# Side-chain preferences of a minibinder against a dioxygenase beta subunit

A loop histidine, able both to pack with its ring and to form hydrogen bonds, marks this site on a bacterial ring-hydroxylating dioxygenase subunit beta. The site also includes hydrophobic strand residues, a charged helix and a cluster of arginines.

Target sequence: MLDHHGVEQFLYREARLMDTHAYDTWLELWARTAHYWIPCNGDDIDVTRHVSLVNEDRPGLEDRVQRLKSGAHYAQDPPSRLSRVVSNVELDQDSSPDALVVHSTFNLSAHRRRRLDVVAGRVTHRLVLEDGQVRIATKKVVLVDNDDTIMNLTYLV

Starting binder, 85 residues: GEKEFYKWLLKMYLINPRQVILSAAEAGISEEEFREILDKLLEVYVELEKEESDDPEEVERERKKLKKGMEMDIEELKKAKEALQ

Structure prediction before any mutation:
Amino acid sequence: MLDHHGVEQFLYREARLMDTHAYDTWLELWARTAHYWIPCNGDDIDVTRHVSLVNEDRPGLEDRVQRLKSGAHYAQDPPSRLSRVVSNVELDQDSSPDALVVHSTFNLSAHRRRRLDVVAGRVTHRLVLEDGQVRIATKKVVLVDNDDTIMNLTYLV
Amino acid sequence: GEKEFYKWLLKMYLINPRQVILSAAEAGISEEEFREILDKLLEVYVELEKEESDDPEEVERERKKLKKGMEMDIEELKKAKEALQ
């Protein structure tokens, strides 16, 4: 499917699409059986609640893109100006010719209304070959920070 | 307390409004009850915006933007409840 360099290029392209708010093109990277997951830190939430920040199948992911495009939840109008660095790219030993499991980290600078915030996380992608193209089957994003900056997260990670 | 609950709910609503709407529909929450919840979320949101901005016109613009989205989501609640029937 992809060697390590090809995986890096795929992740850098995804990062550019997210940083430029290219929502439709970003959505095209996803497989039909999509799962997008941003879990909550258990220490940040009462243990009686089993809540993810984001836990979406394909229809949920499509709805998220539509909401971002339409400006619904107008807390982020105009959109934040974004720049992220993706690094520490590793292929997991659970990778196969048909499905790559890829680990990476990111640091994102997000600017809005004279405030510059940093968002960081660890990401696991499962990449599959669908219709002859590499696509994201699952993406898990474990964010470093679950405080008030998360409430302003109206852009792609 | 009650204020801490609405701060948490506001966080969830801003990050994942679709799930909040679906949960409300599945719980049988009425349109009127949902409007009351959203009004409380809007109050908390304005308090948080005032902490980040000392410009009342900017705070009012942000309030109006969120309120408009909330009105759209009341319509989404109606649709979600119809789909469950």

All structures and binding effects here are computed, not measured, and may be mistaken. Each mutant is built on and compared with the reference, the best design so far. Mutations are always in the binder.

## Helix 1 and the target strands

The first mutant is W8F/I15W. W8 has no stable target contact, while I15 rests on target L53 and I150 and hydrogen-bonds through its backbone to target R64. The pair is expected to help and becomes the reference. W15 keeps that bond, adds one to the backbone of target M151, and packs against target I38, L53, V54, L143 and L153. The larger ring probably fills this hydrophobic surface better, though F8, still without a stable contact, may contribute.

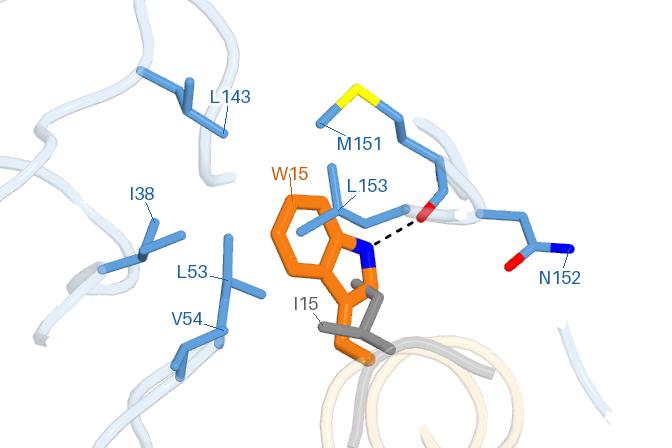
I15W beside target L53, V54, L143 and L153, with the old side chain gray, the new one orange and target residues blue. Dashes in these pictures mark polar contacts in a single prediction; the text goes by what most predictions agree on, which may be fewer bonds.

## Helix 4 and the target loops

E76K reverses the charge of a helix 4 residue that has no lasting target contact. It is expected to hurt badly and is dropped. The binder cannot be placed reliably, so no contacts explain the result.

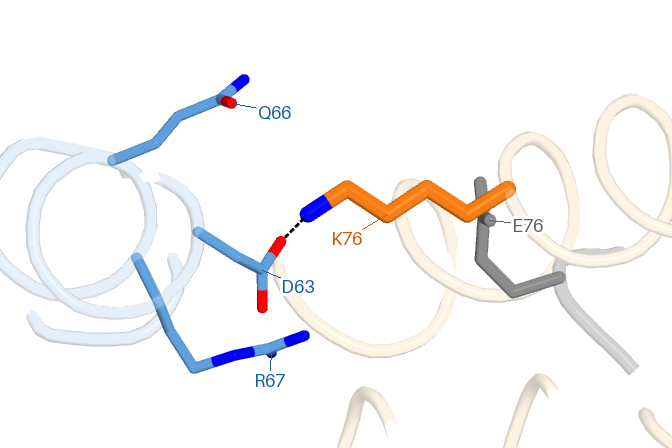
E76K with target D63, Q66 and R67.

In E58Y/G69Q, the original E58 packs and forms a salt bridge with target R113, and G69 grazes target H73. This mutant is expected to hurt, leaving the reference unchanged. Y58 retains only the packing, Q69 brushes target R67, and binder E49 and E62 also lose their bridges to R113. Lost charge pairing is a likely cause.

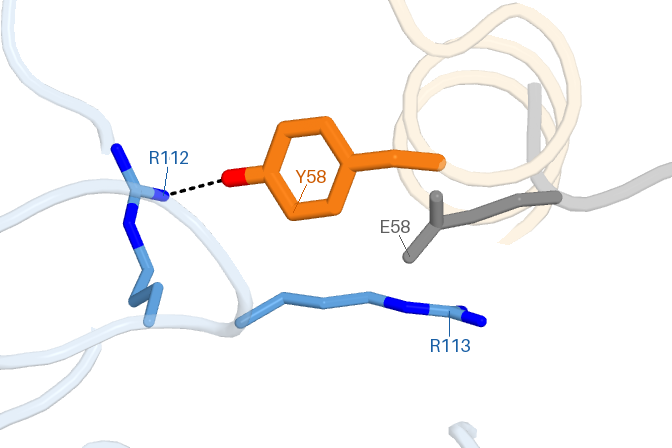
E58Y with target R112 and R113.

L14H/E62N replaces a leucine lying against target Y74 and N152 and a glutamate paired with target R112 and R113. Together the mutations are expected to help, and both are kept. H14 hydrogen-bonds with target H73, Y74 and N152, while N62 packs against target A75 and bonds to the backbone of target D77. These polar contacts plausibly outweigh the lost salt bridges, although neither mutation is tested alone.

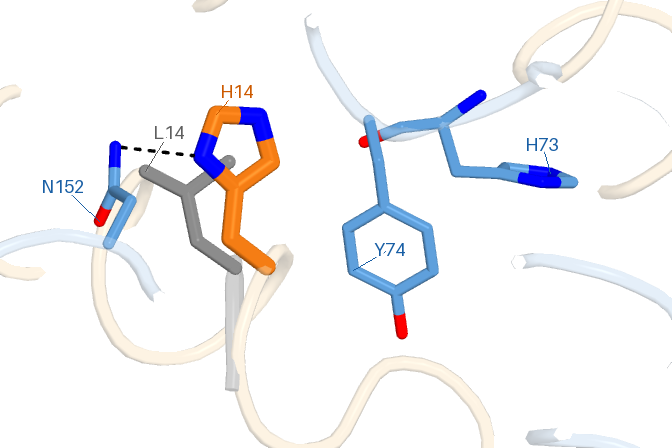
L14H with target H73, Y74 and N152.

P17E/N62D alters that asparagine along with a helix 2 proline resting on target R67. The change is expected to hurt greatly and is discarded. E17 only skims target R67 and Y74, and D62 trades its loop contacts for a bridge to target R113. Aspartate lacks the amide's hydrogen-bond donor, which may matter alongside the lost proline packing.

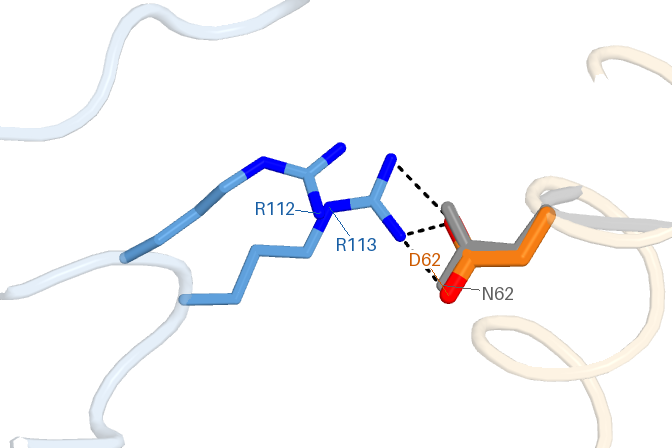
N62D with target R112 and R113, the old binder laid onto the new pose.

## The target helix and adjoining strands

E76K is now made on the reference carrying L14H/E62N, where E76 still has no regular partner. Here it is expected to help and is carried forward. K76 forms a salt bridge with target D63, which apparently outweighs the nearby positive charge of target R67. The differing outcomes suggest that this lysine depends on how the rest of the interface seats the binder.

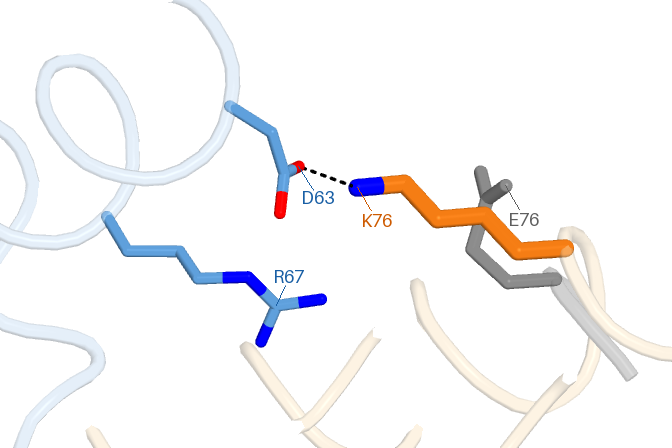
E76K with target D63 and R67.

W15T/R18Y changes the tryptophan on target L53, V54 and L153 and an arginine that bridges to target D57 and lies along target G60 and D63. It is expected to hurt severely, and the reference stands. Y18 keeps the helix packing without the bridge, while T15 packs only against L53. Threonine is probably too small to cover the hydrophobic patch.

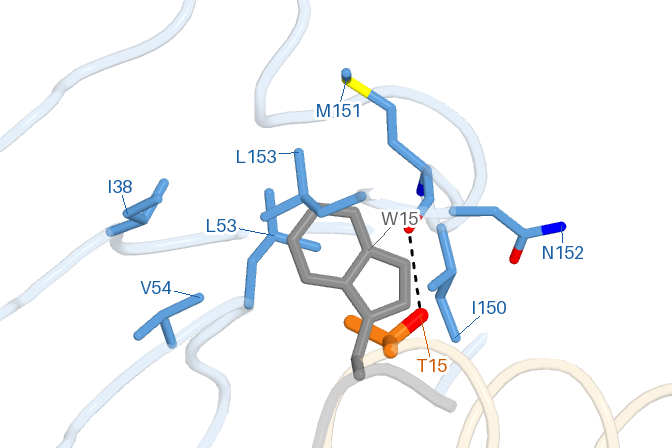
W15T with target L53, V54 and L153.

R18Y/Q19N replaces the same arginine, this time with a mutation at Q19, which has no persistent contact. The combination is expected to help and becomes the reference. Y18 spreads across target P59, G60 and D63, N19 hydrogen-bonds to the backbone of target N55, and binder W15 regains target L143. A flat ring may suit the surface left open by glycine. Credit cannot be divided, but the result points to W15T as the previous mutant's main liability.

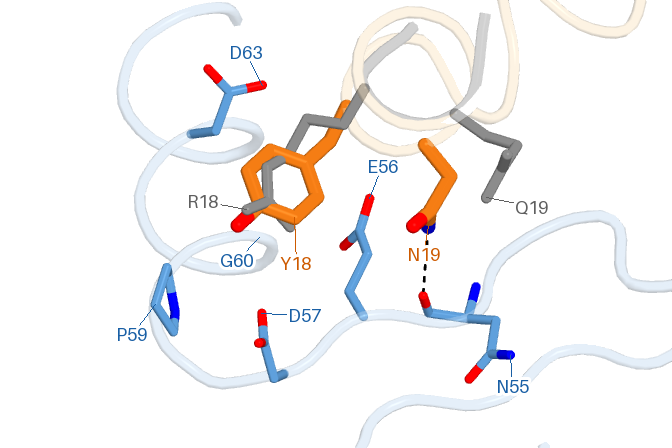
R18Y/Q19N with target N55, D57, P59, G60 and D63.

## Around target H73

P17Q removes the proline that now sits against target R67 and H73. This single mutation is expected to hurt substantially and is not kept. Q17 packs and hydrogen-bonds with both residues, yet binder Y13 and H14 lose their backbone bonds to H73, and Y13 loses its packing there. Proline's rigidity may hold the neighboring backbone in position.

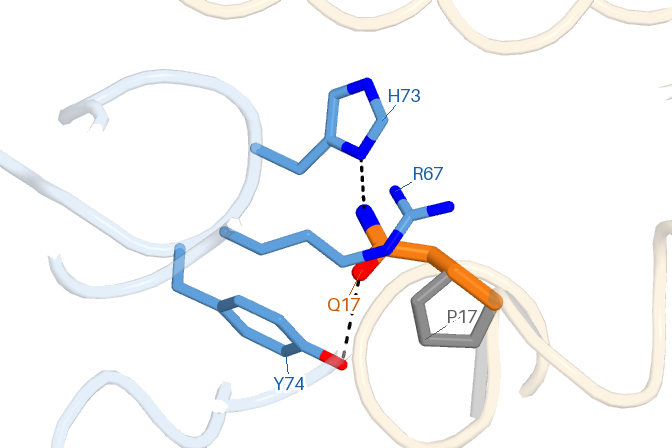
P17Q with target R67, H73 and Y74.

H14R/P17G changes that proline and H14, which packs against target N152 and bonds through its backbone to target H73. Expected to hurt badly, the pair is set aside. R14 engages target Y74, G17 scarcely reaches target R67, and binder K11 loses target T149. Glycine's flexibility could loosen this segment, and new helix 4 contacts apparently do not compensate.

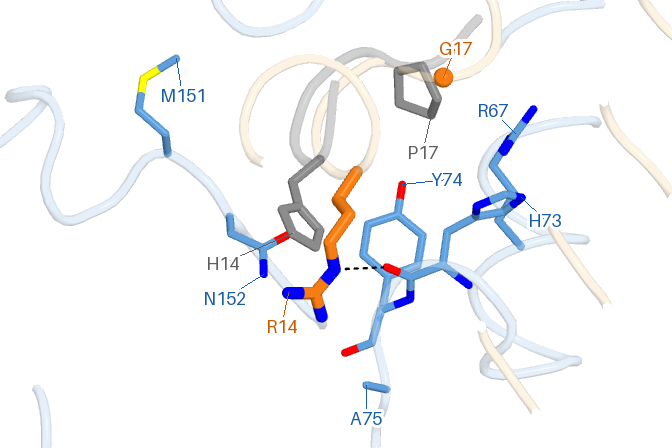
H14R/P17G with target R67, H73, Y74 and N152.

In Y13D/E58Q, the original tyrosine packs against target H73, while the glutamate touches target D77 and P78 and bridges to target R113. The mutations are expected to hurt greatly, and neither is retained. No reliable binding arrangement emerges, so lost ring packing and charge pairing remain conjectural causes.

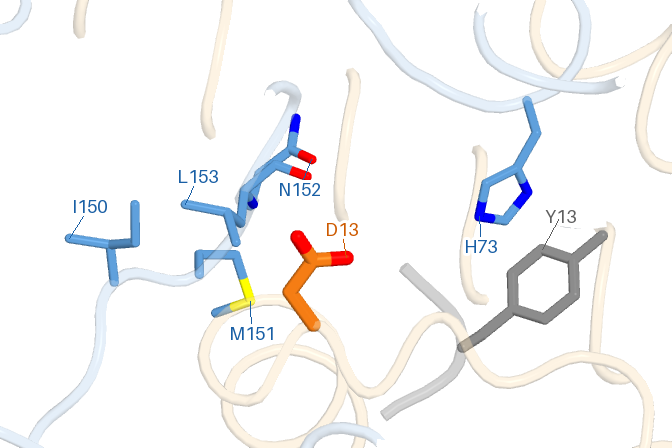
Y13D with target H73, I150 and N152, the mutant laid onto the earlier design's pose.

## The arginine cluster and flanking loops

N19L/E49R replaces the binder's partners for the target N55 backbone and target R113. This mutant is expected to hurt considerably and is dropped. L19 merely grazes target V51, and R49 lies close to target R112. Leucine's inability to form the side-chain bond and repulsion between arginines may both contribute.

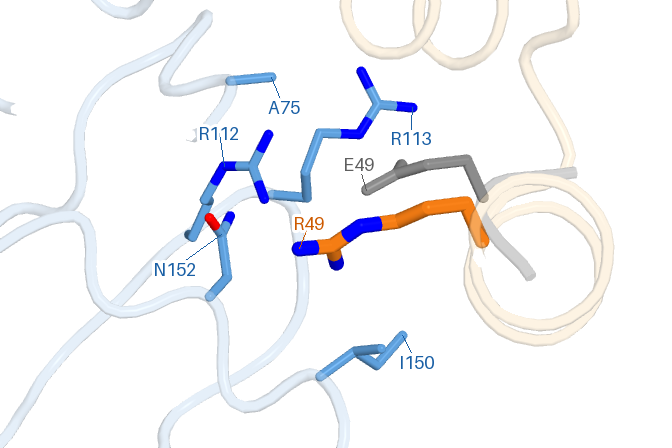
E49R with target A75, R112 and R113.

K11P/E49G alters the same glutamate and a lysine that hydrogen-bonds to target T149 and packs against it and target M151. The pair is expected to hurt, so the reference remains. Neither new residue holds a target contact. Beyond those losses, proline and glycine may destabilize their helices.

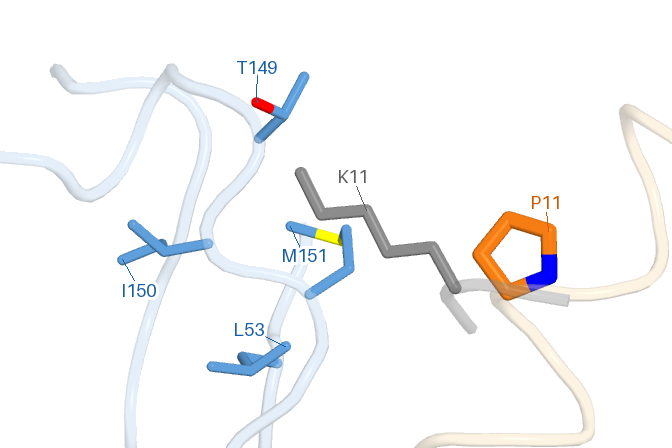
K11P with target T149, I150 and M151.

S53F/L66K changes a loop serine that brushes target R113 and a leucine resting on target H73. It is expected to hurt severely and is discarded. The binder shifts, F53 finds no stable partner, and K66 only skims target H73 and N152. Binder K11 and H14 also lose hydrogen bonds. A charge in place of leucine may unseat the histidine, though S53F could share responsibility.

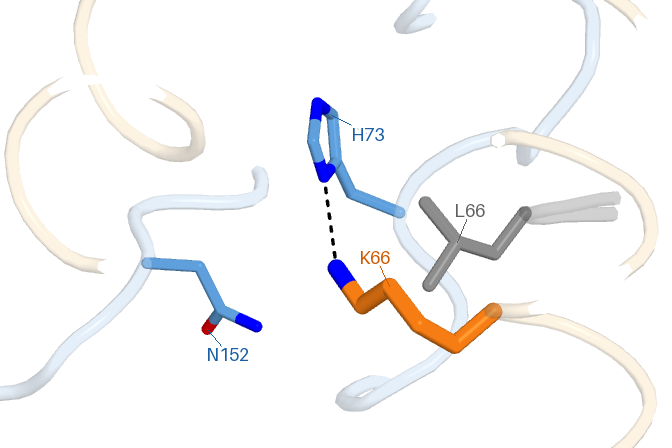
L66K with target H73 and N152.

N62F replaces the asparagine that packs against target A75 and D77 and bonds to the latter's backbone. On its own, it is expected to hurt greatly and is not adopted. F62 retains only A75, and binder K11 loses target T149. As with glutamate and aspartate here, the side chain has no donor for the loop backbone, suggesting that the amide matters.

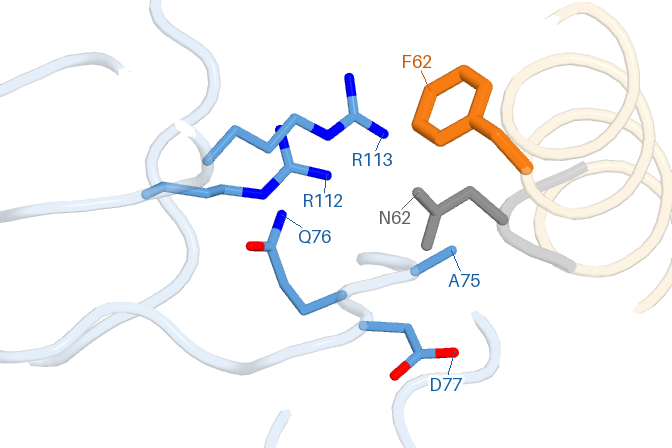
N62F with target A75, Q76 and D77.

In E49Y/K76H, the original residues form salt bridges with target R113 and D63, respectively. Changing both is expected to hurt substantially, and the reference is retained. Y49 hydrogen-bonds to target R112, while H76 hardly reaches target D63 or R67. These largely neutral rings probably cannot replace the charge pairs.

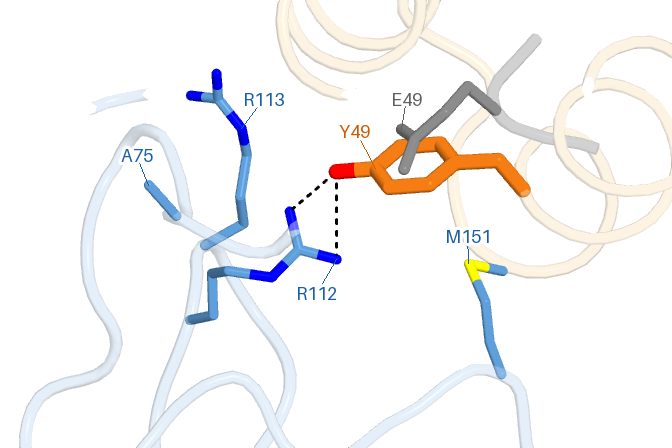
E49Y with target A75, R112 and R113.

## The junction of helices 1 and 2

W15L/Y18F changes the tryptophan on the target's hydrophobic patch and the tyrosine on target P59, G60 and D63. The mutant is expected to hurt badly and is not kept. L15 packs only against target L53 and L153 and lacks the bond to the target I150 backbone, while F18 makes no lasting contact. Both the indole and the tyrosine hydroxyl may matter, but their effects are not separated.

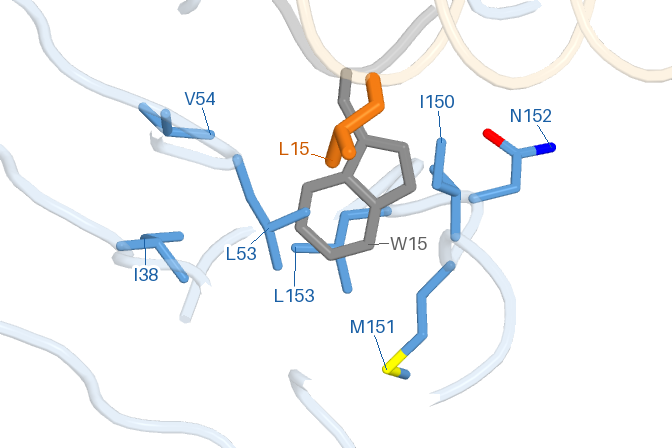
W15L with target L53, V54, I150 and L153.

## What the target favors

The best design carries W8F/L14H/I15W/R18Y/Q19N/E62N/E76K. Together these mutations are expected to help greatly relative to the start, and the interface is modelled with confidence.

Final sequence: GEKEFYKFLLKMYHWNPYNVILSAAEAGISEEEFREILDKLLEVYVELEKEESDDPEEVERNRKKLKKGMEMDIEKLKKAKEALQ

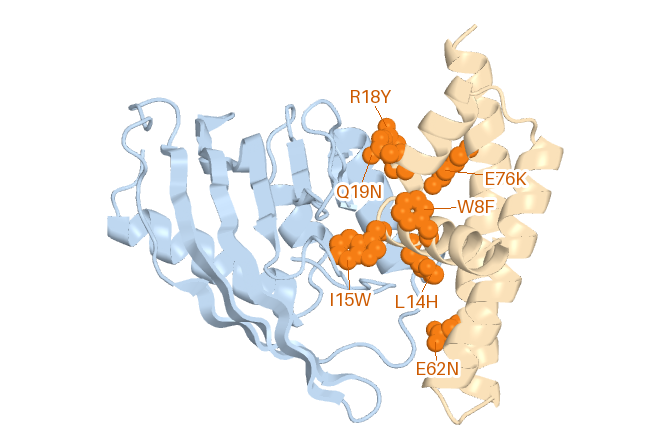
The final complex, with the target pale blue, the binder pale orange and side chains that differ from the start as orange spheres.

The predictions favor an interface centered on binder positions 13 to 19. Tryptophan at 15 covers target L53, V54, L143 and L153 while donating a hydrogen bond to the target backbone. Binder Y13, H14, a rigid P17 and a nonpolar L66 surround target H73, and Y18 lies along the target helix. Small amides at 19 and 62 bond to the backbones of target N55 and D77, and binder K11 engages target T149.

Around this core, the predictions favor complementary charges: acids at 49 and 58 for target R113, and lysine at 76 for target D63, the last only with H14 and N62 present. They disfavor shrinking residue 15, replacing P17, removing the amide at 62, and placing positive charge beside target R112. The evidence is most direct at positions 17, 62 and 76, where single mutations are tested; the other preferences rest on paired changes.